# Design review: a nanobody against ribonuclease VapC

This site on ribonuclease VapC posed a mixed chemical problem. Aromatic and aliphatic side chains on a helix lay beside a loop near the C-terminus, so a binder had to cover nonpolar surface while also accommodating polar backbone.

Target sequence: MIVLDTNVVSELMRKAPDPGVVQWVDAFDASDVFITAVTAAELMYGVSWLPEGRRKRDLFSKVGALLVEDFAEQILPFDGPAAVHYADIVASRELAGRPISMADAQTAAICRQWSAGVATRNAADFEGTGIQVVNPWGGT

Starting nanobody (VHH): EVQLVESGGGVVQPGGSLRLSCVASRITVSTNFMAWYRQTPGNQRDWLATISTDGSTKYADSVKGRFTVSRDNAKNTVYLQMNSLRPEDTALYYCRDQSEDYWGQGTLVTVSS

Computed backbone of the complex, before any changes:
């Protein structure tokens, strides 16, 4: 079970995504690949920031299809059980003098709840959160 | 300091086999995602294979069925078994800790026609 962080999903949606990232993600069975509700929110927020027009409508449709079709039943929620992990992650990072963003802490908490790894470009952001981290980028 | 030391590279004929080794220090190969990459001159590093913490393996299409990644936890070592080698497999081969983003120095594999 692997959770894709927002930066991985954004890469896969680009016109010309990094072939190494694409191949790495494609090596997983589709049923083993998840995103979080945090990522869904971040993608939709990015669309909402665009000026009204055809580009915004087209991207909204593309993100909507990704969430409804590609990740149907594979969007993990930030729920009550995950909230317990969130509290531990935030407190531990603050005590270490290395505060973590709310979005990353929620993502890590969900991953911890499901015993999932996270694929991300920024592996250091998840350091010390008690989850497995993997960076699929191998080049520049 | 973390070190990943690759070995087992060399010159082989097309259709030959090699086994690469990657000995890790200051990290544990069983608790991290470990990977093999290769690089040809003027190109970025290409992902070849990953072994996950649970021991499951993933491969790039270009090497699937010919290459096998494995590990020996007692020796803290990751292996790449390369079979049916082709001239296009000539490259510098790198071991990588994909979890903590450490790279080895690489071992050269030359497949001469």
């Amino acid at each position: 079970m692997i959770v894709l962080d927002t930066n991985v999903v954004s890469e896969l949606m680009r016109k010309a995504p990094d072939p190494g990232v694409v191949q790495w993600v494609d090596a997983f069975d589709a049923s083993d690949v998840f995103i979080t509700a945090v990522t869904a929110a971040e993608l939709m927020y990015g669309v909402s920031w665009l000026p009204e027009g055809r580009r915004k409508r087209d991207l909204f449709s593309k993100v909507g299809a990704l969430l409804v079709e590609d990740f149907a039943e594979q969007i993990l929620p930030f729920d009550g059980p995950a909230a317990v992990h969130y509290a531990d992650i935030v407190a531990s990072r603050e005590l270490a003098g290395r505060p973590i963003s709310m979005a990353d802490a929620q993502t890590a908490a969900i991953c911890r709840q499901w015993s999932a790894g996270v694929a991300t470009r920024n592996a250091a952001d998840f350091e010390g959160t008690g989850i497995q981290v993997v960076n699929p980028w191998g080049g520049t | 300091e973390v070190q990943l030391v690759e070995s087992g590279g060399g010159v082989v004929q097309p259709g030959g086999s090699l086994r690469l080794s990657c000995v890790a220090s200051r990290i544990t190969v069983s608790t991290n995602f470990m990977a093999w990459y290769r690089q040809t001159p003027g190109n970025q590093r290409d992902w070849l294979a990953t072994i996950s913490t649970d021991g499951s393996t993933k491969y790039a299409d270009s090497v699937k069925g010919r290459f096998t990644v494995s590990r020996d936890n007692a020796k803290n070592t990751v292996y790449l078994q390369m079979n049916s080698l082709r001239p296009e497999d000539t490259a510098l081969y790198y071991c990588r800790d994909q979890s903590e983003d450490y790279w080895g120095q690489g071992t050269l594999v030359t497949v001469s026609s």

Residues are numbered sequentially along each chain, not by an antibody scheme. All structures were predicted, and every verdict on binding was computed from them rather than measured.

In the starting model, the binder's Trp47, Thr50 and Lys58 met the target's Gln23, Trp24, Ala27 and Phe28, on and just past the helix. Along the target loop, binder Phe33 lay against Val134, Thr53 against Gln132, and Tyr37 and Trp103 against Gly138. Arg96, Gln98 and Ser99 of CDR3 hydrogen-bonded to that loop's backbone. Each mutant was made from and compared with the best design so far, the incumbent.

1. T28D lowered predicted affinity. Thr28, in the binder's CDR1, had made no consistent contact with the target, and the mutant could not be placed reliably. The change added a negative charge, but the contacts did not explain the loss. The starting design remained the incumbent.

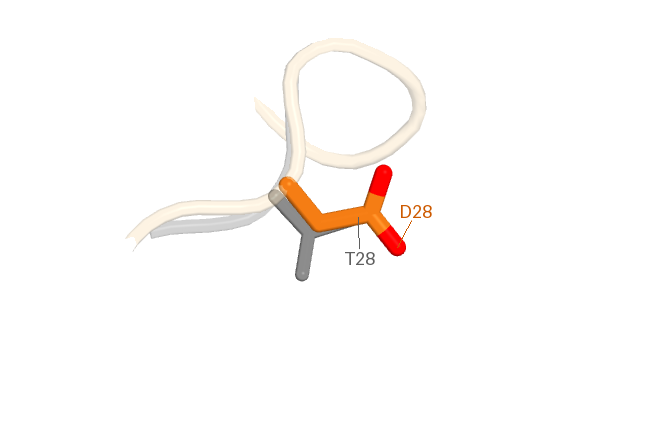
T28D, with no target residue near enough to draw; close-ups show the old side chain in gray, the new one in orange and target residues in blue. Only one of the repeated predictions is pictured each time, with dashes for its possible hydrogen bonds; the text follows the consensus of the predictions, so the two can differ.

2. With R96I/D101E, predicted binding was far weaker. In CDR3, Arg96 had hydrogen-bonded to the backbone of target Asn135 and Trp137, while Asp101 only grazed Asn135. No dependable model of the complex emerged. Isoleucine's side chain cannot donate hydrogen bonds, a plausible cause, although the two changes were not separated. Both were dropped.

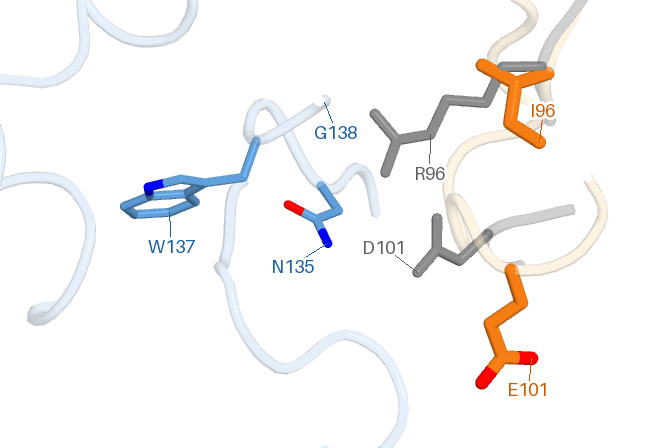
R96I/D101E overlaid on the incumbent's pose, with target Asn135, Trp137 and Gly138.

3. S99G/D101R was predicted to impair binding severely, and was not kept. Glycine removed the side chain of binder Ser99, a residue that had hydrogen-bonded to the backbone of target Val133, and arginine reversed a charge near target Asn135. The mutant's placement was uncertain. A lost bond, a more flexible CDR3 or the new charge could each have contributed.

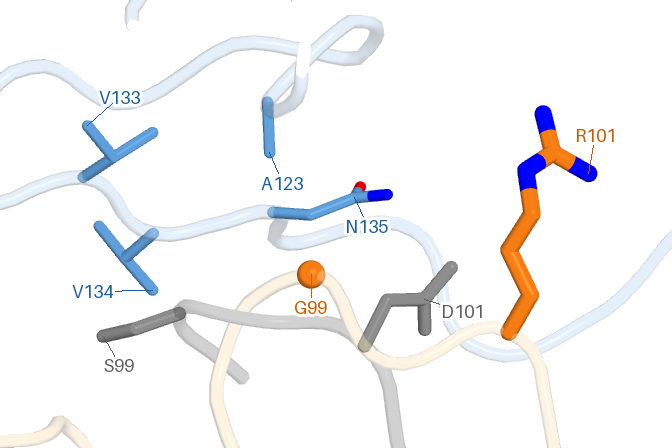
S99G/D101R overlaid on the incumbent's pose, with target Ala123, Val133, Val134 and Asn135.

4. For N32T/R96Y, predicted affinity fell sharply. Asn32 of CDR1 had only brushed target Gln132, whereas binder Arg96 had held the target loop by its backbone. Tyrosine probably could not reproduce the several hydrogen-bond donors of a guanidinium group, but with two changes and no reliable complex, that remained an inference. The incumbent stood.

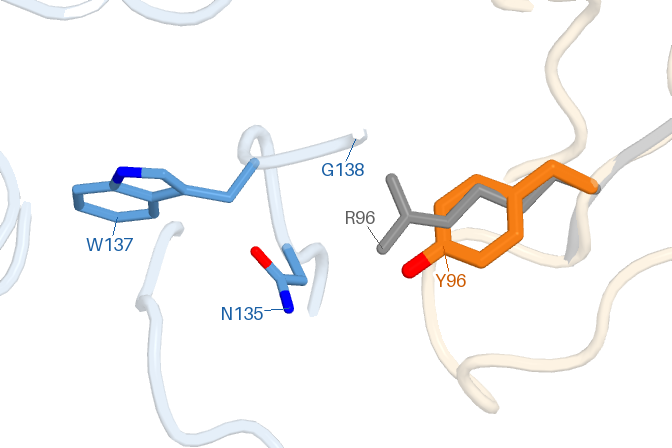
R96Y overlaid on the incumbent's pose, with target Asn135, Trp137 and Gly138.

5. S52M increased predicted affinity. Ser52 in CDR2 had lacked a regular partner, but methionine reached target Phe28, and binder Phe33 gained a contact with target Trp24. A long, flexible, nonpolar side chain suits an aromatic neighbor, and it probably covered surface that serine had left open. This mutant became the incumbent.

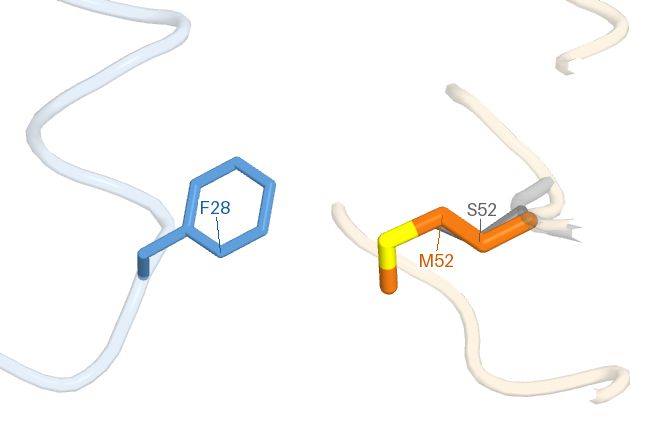
S52M beside target Phe28.

6. F33L was expected to hurt binding badly. In the incumbent, Phe33 of CDR1 rested against target Trp24, Gln132 and Val134; with leucine, the binder found no convincing position. Because this single change preserved nonpolar character, hydrophobicity alone appeared insufficient, and the broad, flat ring probably mattered. Phe33 was retained.

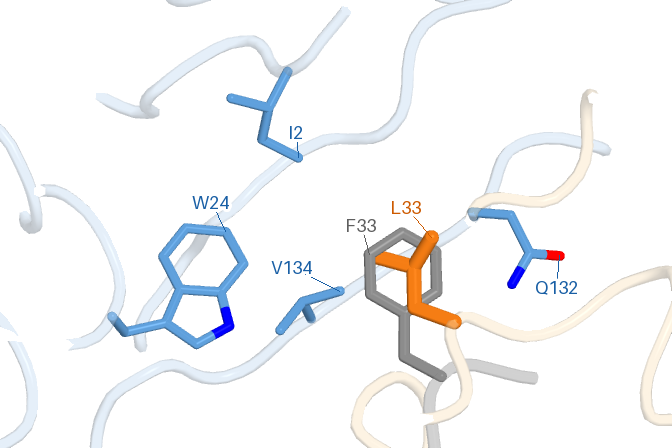
F33L among target Ile2, Trp24, Gln132 and Val134.

7. K58H weakened predicted binding and was set aside. Histidine at this CDR2 position kept lysine's contacts with target Ala27 and Phe28 and added a hydrogen bond to the Ala27 backbone, so the contacts alone did not account for the result. Possibly the new bond failed to repay the cost of stripping water from a polar ring.

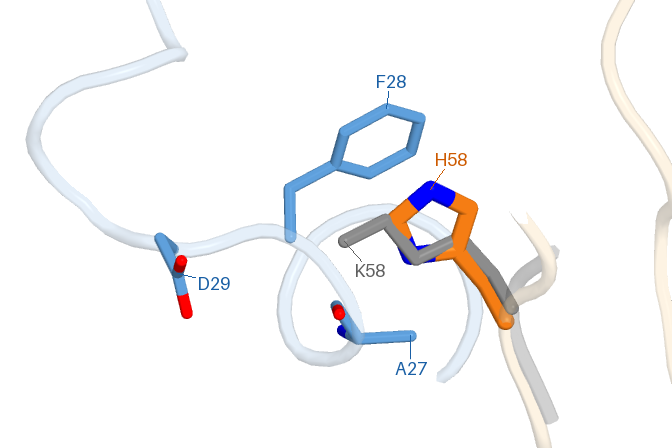
K58H beside target Ala27, Phe28 and Asp29.

8. M52F/R96T brought a large decrease in predicted affinity. Binder Met52 had lain against target Phe28, and binder Arg96 had bonded to the backbone of Asn135 and Trp137. Threonine was probably too short to do the same, and a rigid ring may have fitted less well than methionine. No trustworthy complex was obtained, and phenylalanine at 52 could not be judged separately. Neither change was kept.

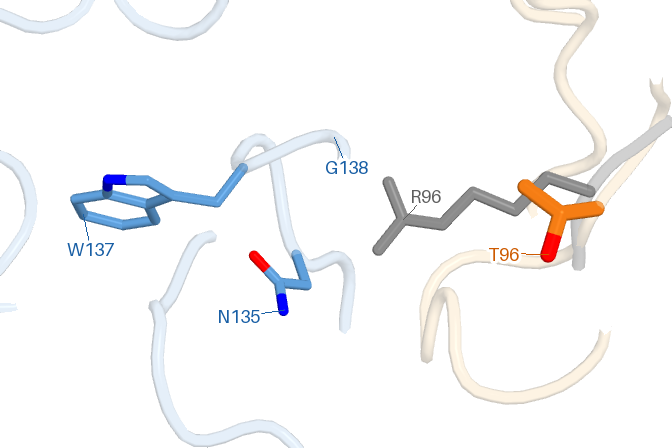
R96T overlaid on the incumbent's pose, with target Asn135, Trp137 and Gly138.

9. With T31S/K58I, predicted affinity rose. Binder Ile58 kept the contacts with target Ala27 and Phe28 and also reached Trp24, which gained a hydrogen bond from binder Gln98. In CDR1, Ser31 lightly touched target Gln132, where threonine had made no lasting contact. A branched hydrocarbon plausibly suited the nonpolar helix face better than lysine or histidine, though neither change was tested alone. Both joined S52M in the incumbent.

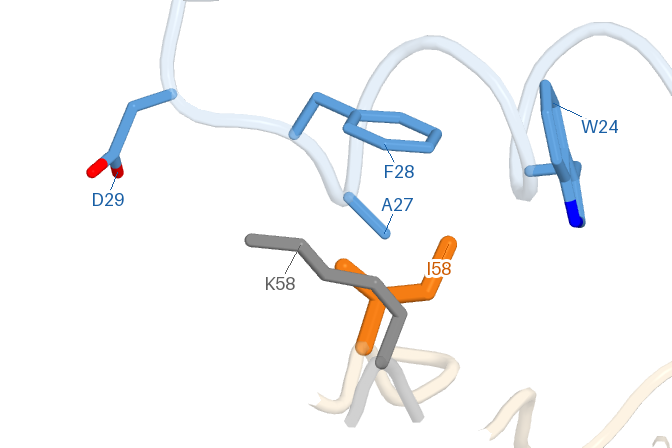
K58I with target Trp24, Ala27, Phe28 and Asp29.

10. S31N left predicted affinity essentially unchanged. Like serine, asparagine at this binder position made only glancing contact with target Gln132, suggesting a peripheral spot with room for either small polar residue. The incumbent kept Ser31.

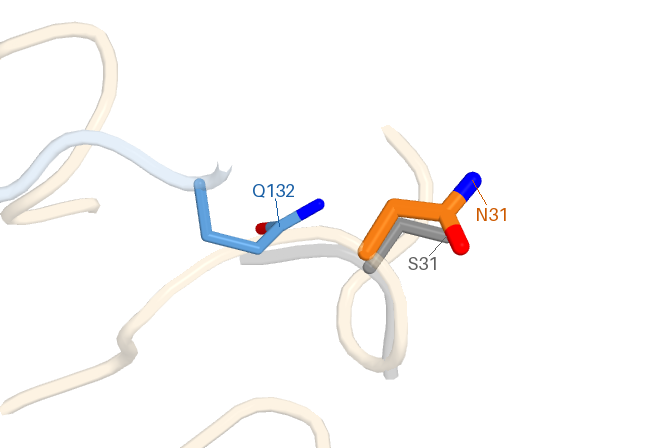
S31N near target Gln132.

11. F33K/S99G made predicted binding much weaker. The binder lost both the ring that had met target Trp24 and Val134 and the serine that had bonded to the Val133 backbone, and it could no longer be positioned with confidence. Putting a charge against nonpolar surface was probably costly, but the glycine may have shared the blame. The incumbent was unchanged.

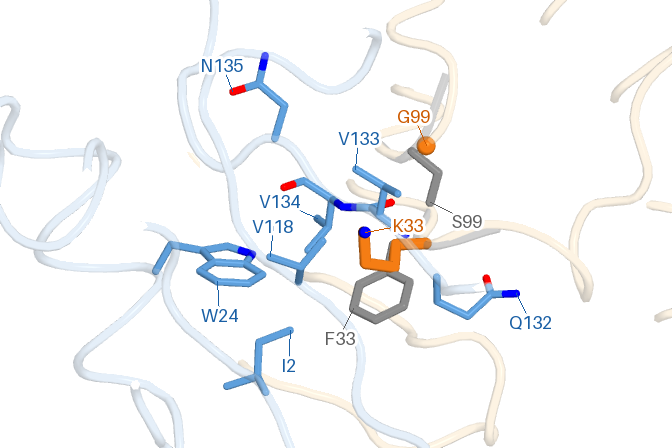
F33K/S99G overlaid on the incumbent's pose, with target residues including Ile2, Trp24, Val133 and Val134.

12. T28D/F33Y was predicted to improve binding. Binder Phe33 had contacted target Trp24 and Val134, whereas Tyr33 contacted Ile2, on a strand, and Val134. Binder residue 28 had no persistent target contact before or after. Tyrosine preserves the six-membered ring and extends it with a hydroxyl, which may have fitted this surface better. T28D alone had been unfavorable in the starting design, but F33Y was never isolated, so the gain belonged to the pair. Both were carried forward.

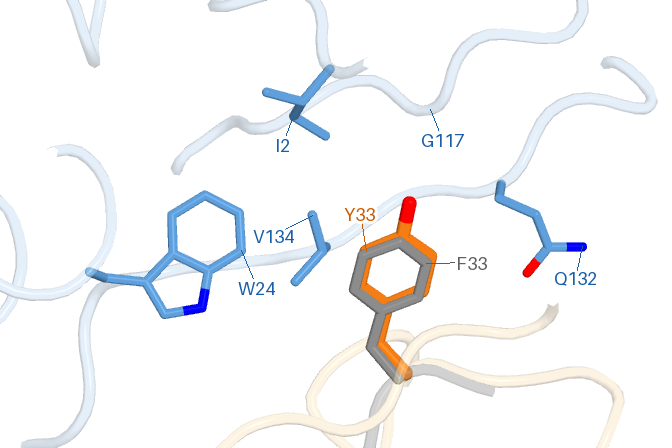
F33Y among target Ile2, Trp24, Gly117, Gln132 and Val134.

13. When S31N was repeated on the new incumbent, predicted binding stayed about the same. Either binder residue merely skimmed target Gln132, again consistent with a position at the rim of the interface. Ser31 stayed.

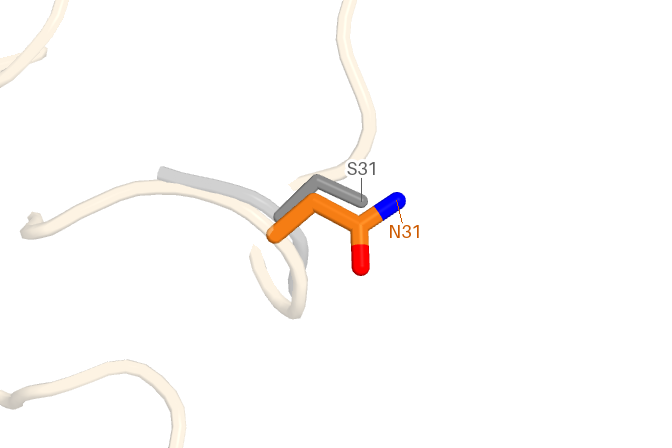
S31N, with no target residue close enough to be shown.

14. Y59P/R96K reduced predicted affinity greatly and was discarded. Tyr59 in CDR2 had made only marginal contact with target Ala27, while binder Arg96 had bonded to the backbone of Asn135 and Trp137. The mutant gave no reliable arrangement. Lysine keeps the positive charge but lacks arginine's planar array of donors, and proline can distort a strand, so either change could have been responsible.

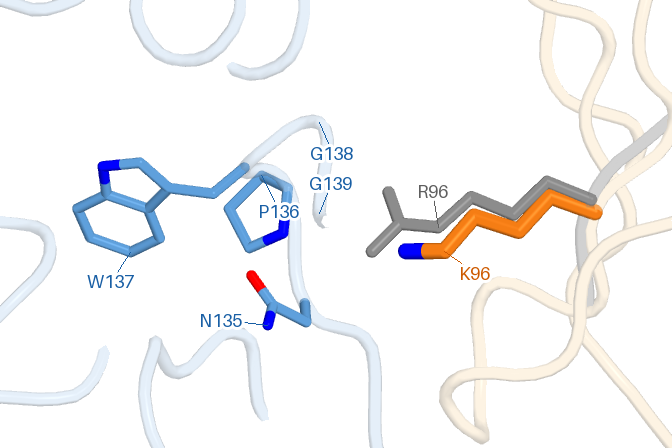
R96K beside the target segment from Asn135 to Gly139.

15. Y33H/Y59L was expected to hurt binding substantially. Binder Tyr33 had sat against target Ile2 and Val134, with binder Tyr59 at the fringe of Ala27, and the mutant's position on the target was unresolved. Histidine's smaller, more polar ring may have covered the aliphatic surface poorly, though leucine at 59 could also have disturbed the nanobody itself. Neither change was adopted.

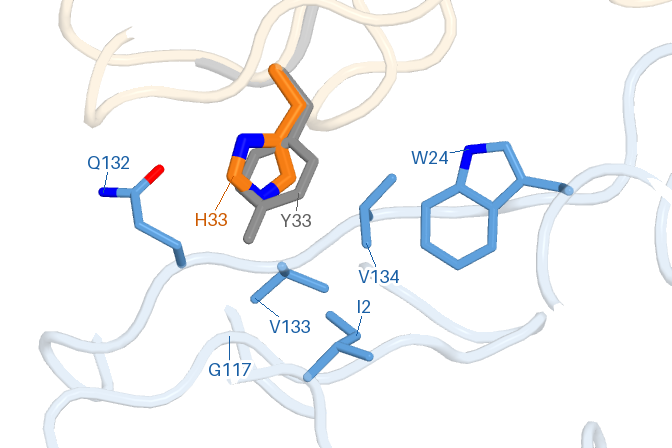
Y33H overlaid on the incumbent's pose, with target residues including Ile2, Trp24, Gln132 and Val134.

The best design overall was mutant 12, which carried T28D/T31S/F33Y/S52M/K58I. Its predicted binding was far stronger than that of the starting nanobody, and its interface was modelled with confidence.

Final sequence: EVQLVESGGGVVQPGGSLRLSCVASRIDVSSNYMAWYRQTPGNQRDWLATIMTDGSTIYADSVKGRFTVSRDNAKNTVYLQMNSLRPEDTALYYCRDQSEDYWGQGTLVTVSS

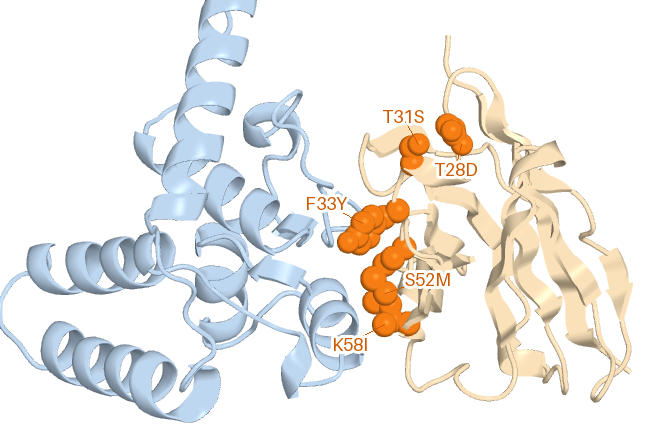
The final complex, with the target in pale blue, the binder in pale orange and the side chains that differ from the start as orange spheres.

On the helix side, the predictions favored nonpolar coverage of target Trp24, Ala27 and Phe28. Binder Met52 and Ile58 supplied it, alongside the unchanged Trp47 and a hydrogen bond from Thr50. At binder position 33 they favored a six-membered aromatic ring against target Val134, with tyrosine in the best design. Along the target loop, they favored keeping the backbone hydrogen bonds made by Arg96, Gln98 and Ser99. Every mutant lacking Arg96 or Ser99 fared far worse, although each carried a second change. Binder Gln98 was never varied, nor were Tyr37, Thr53 and Trp103, which also lined that loop.

Binder position 31 tolerated either serine or asparagine, and Asp28 showed no benefit of its own. The predictions argued against leucine at 33 and histidine at 58. Less directly, through paired changes, they also argued against lysine or histidine at 33, glycine at 99, and replacing Arg96, even with lysine.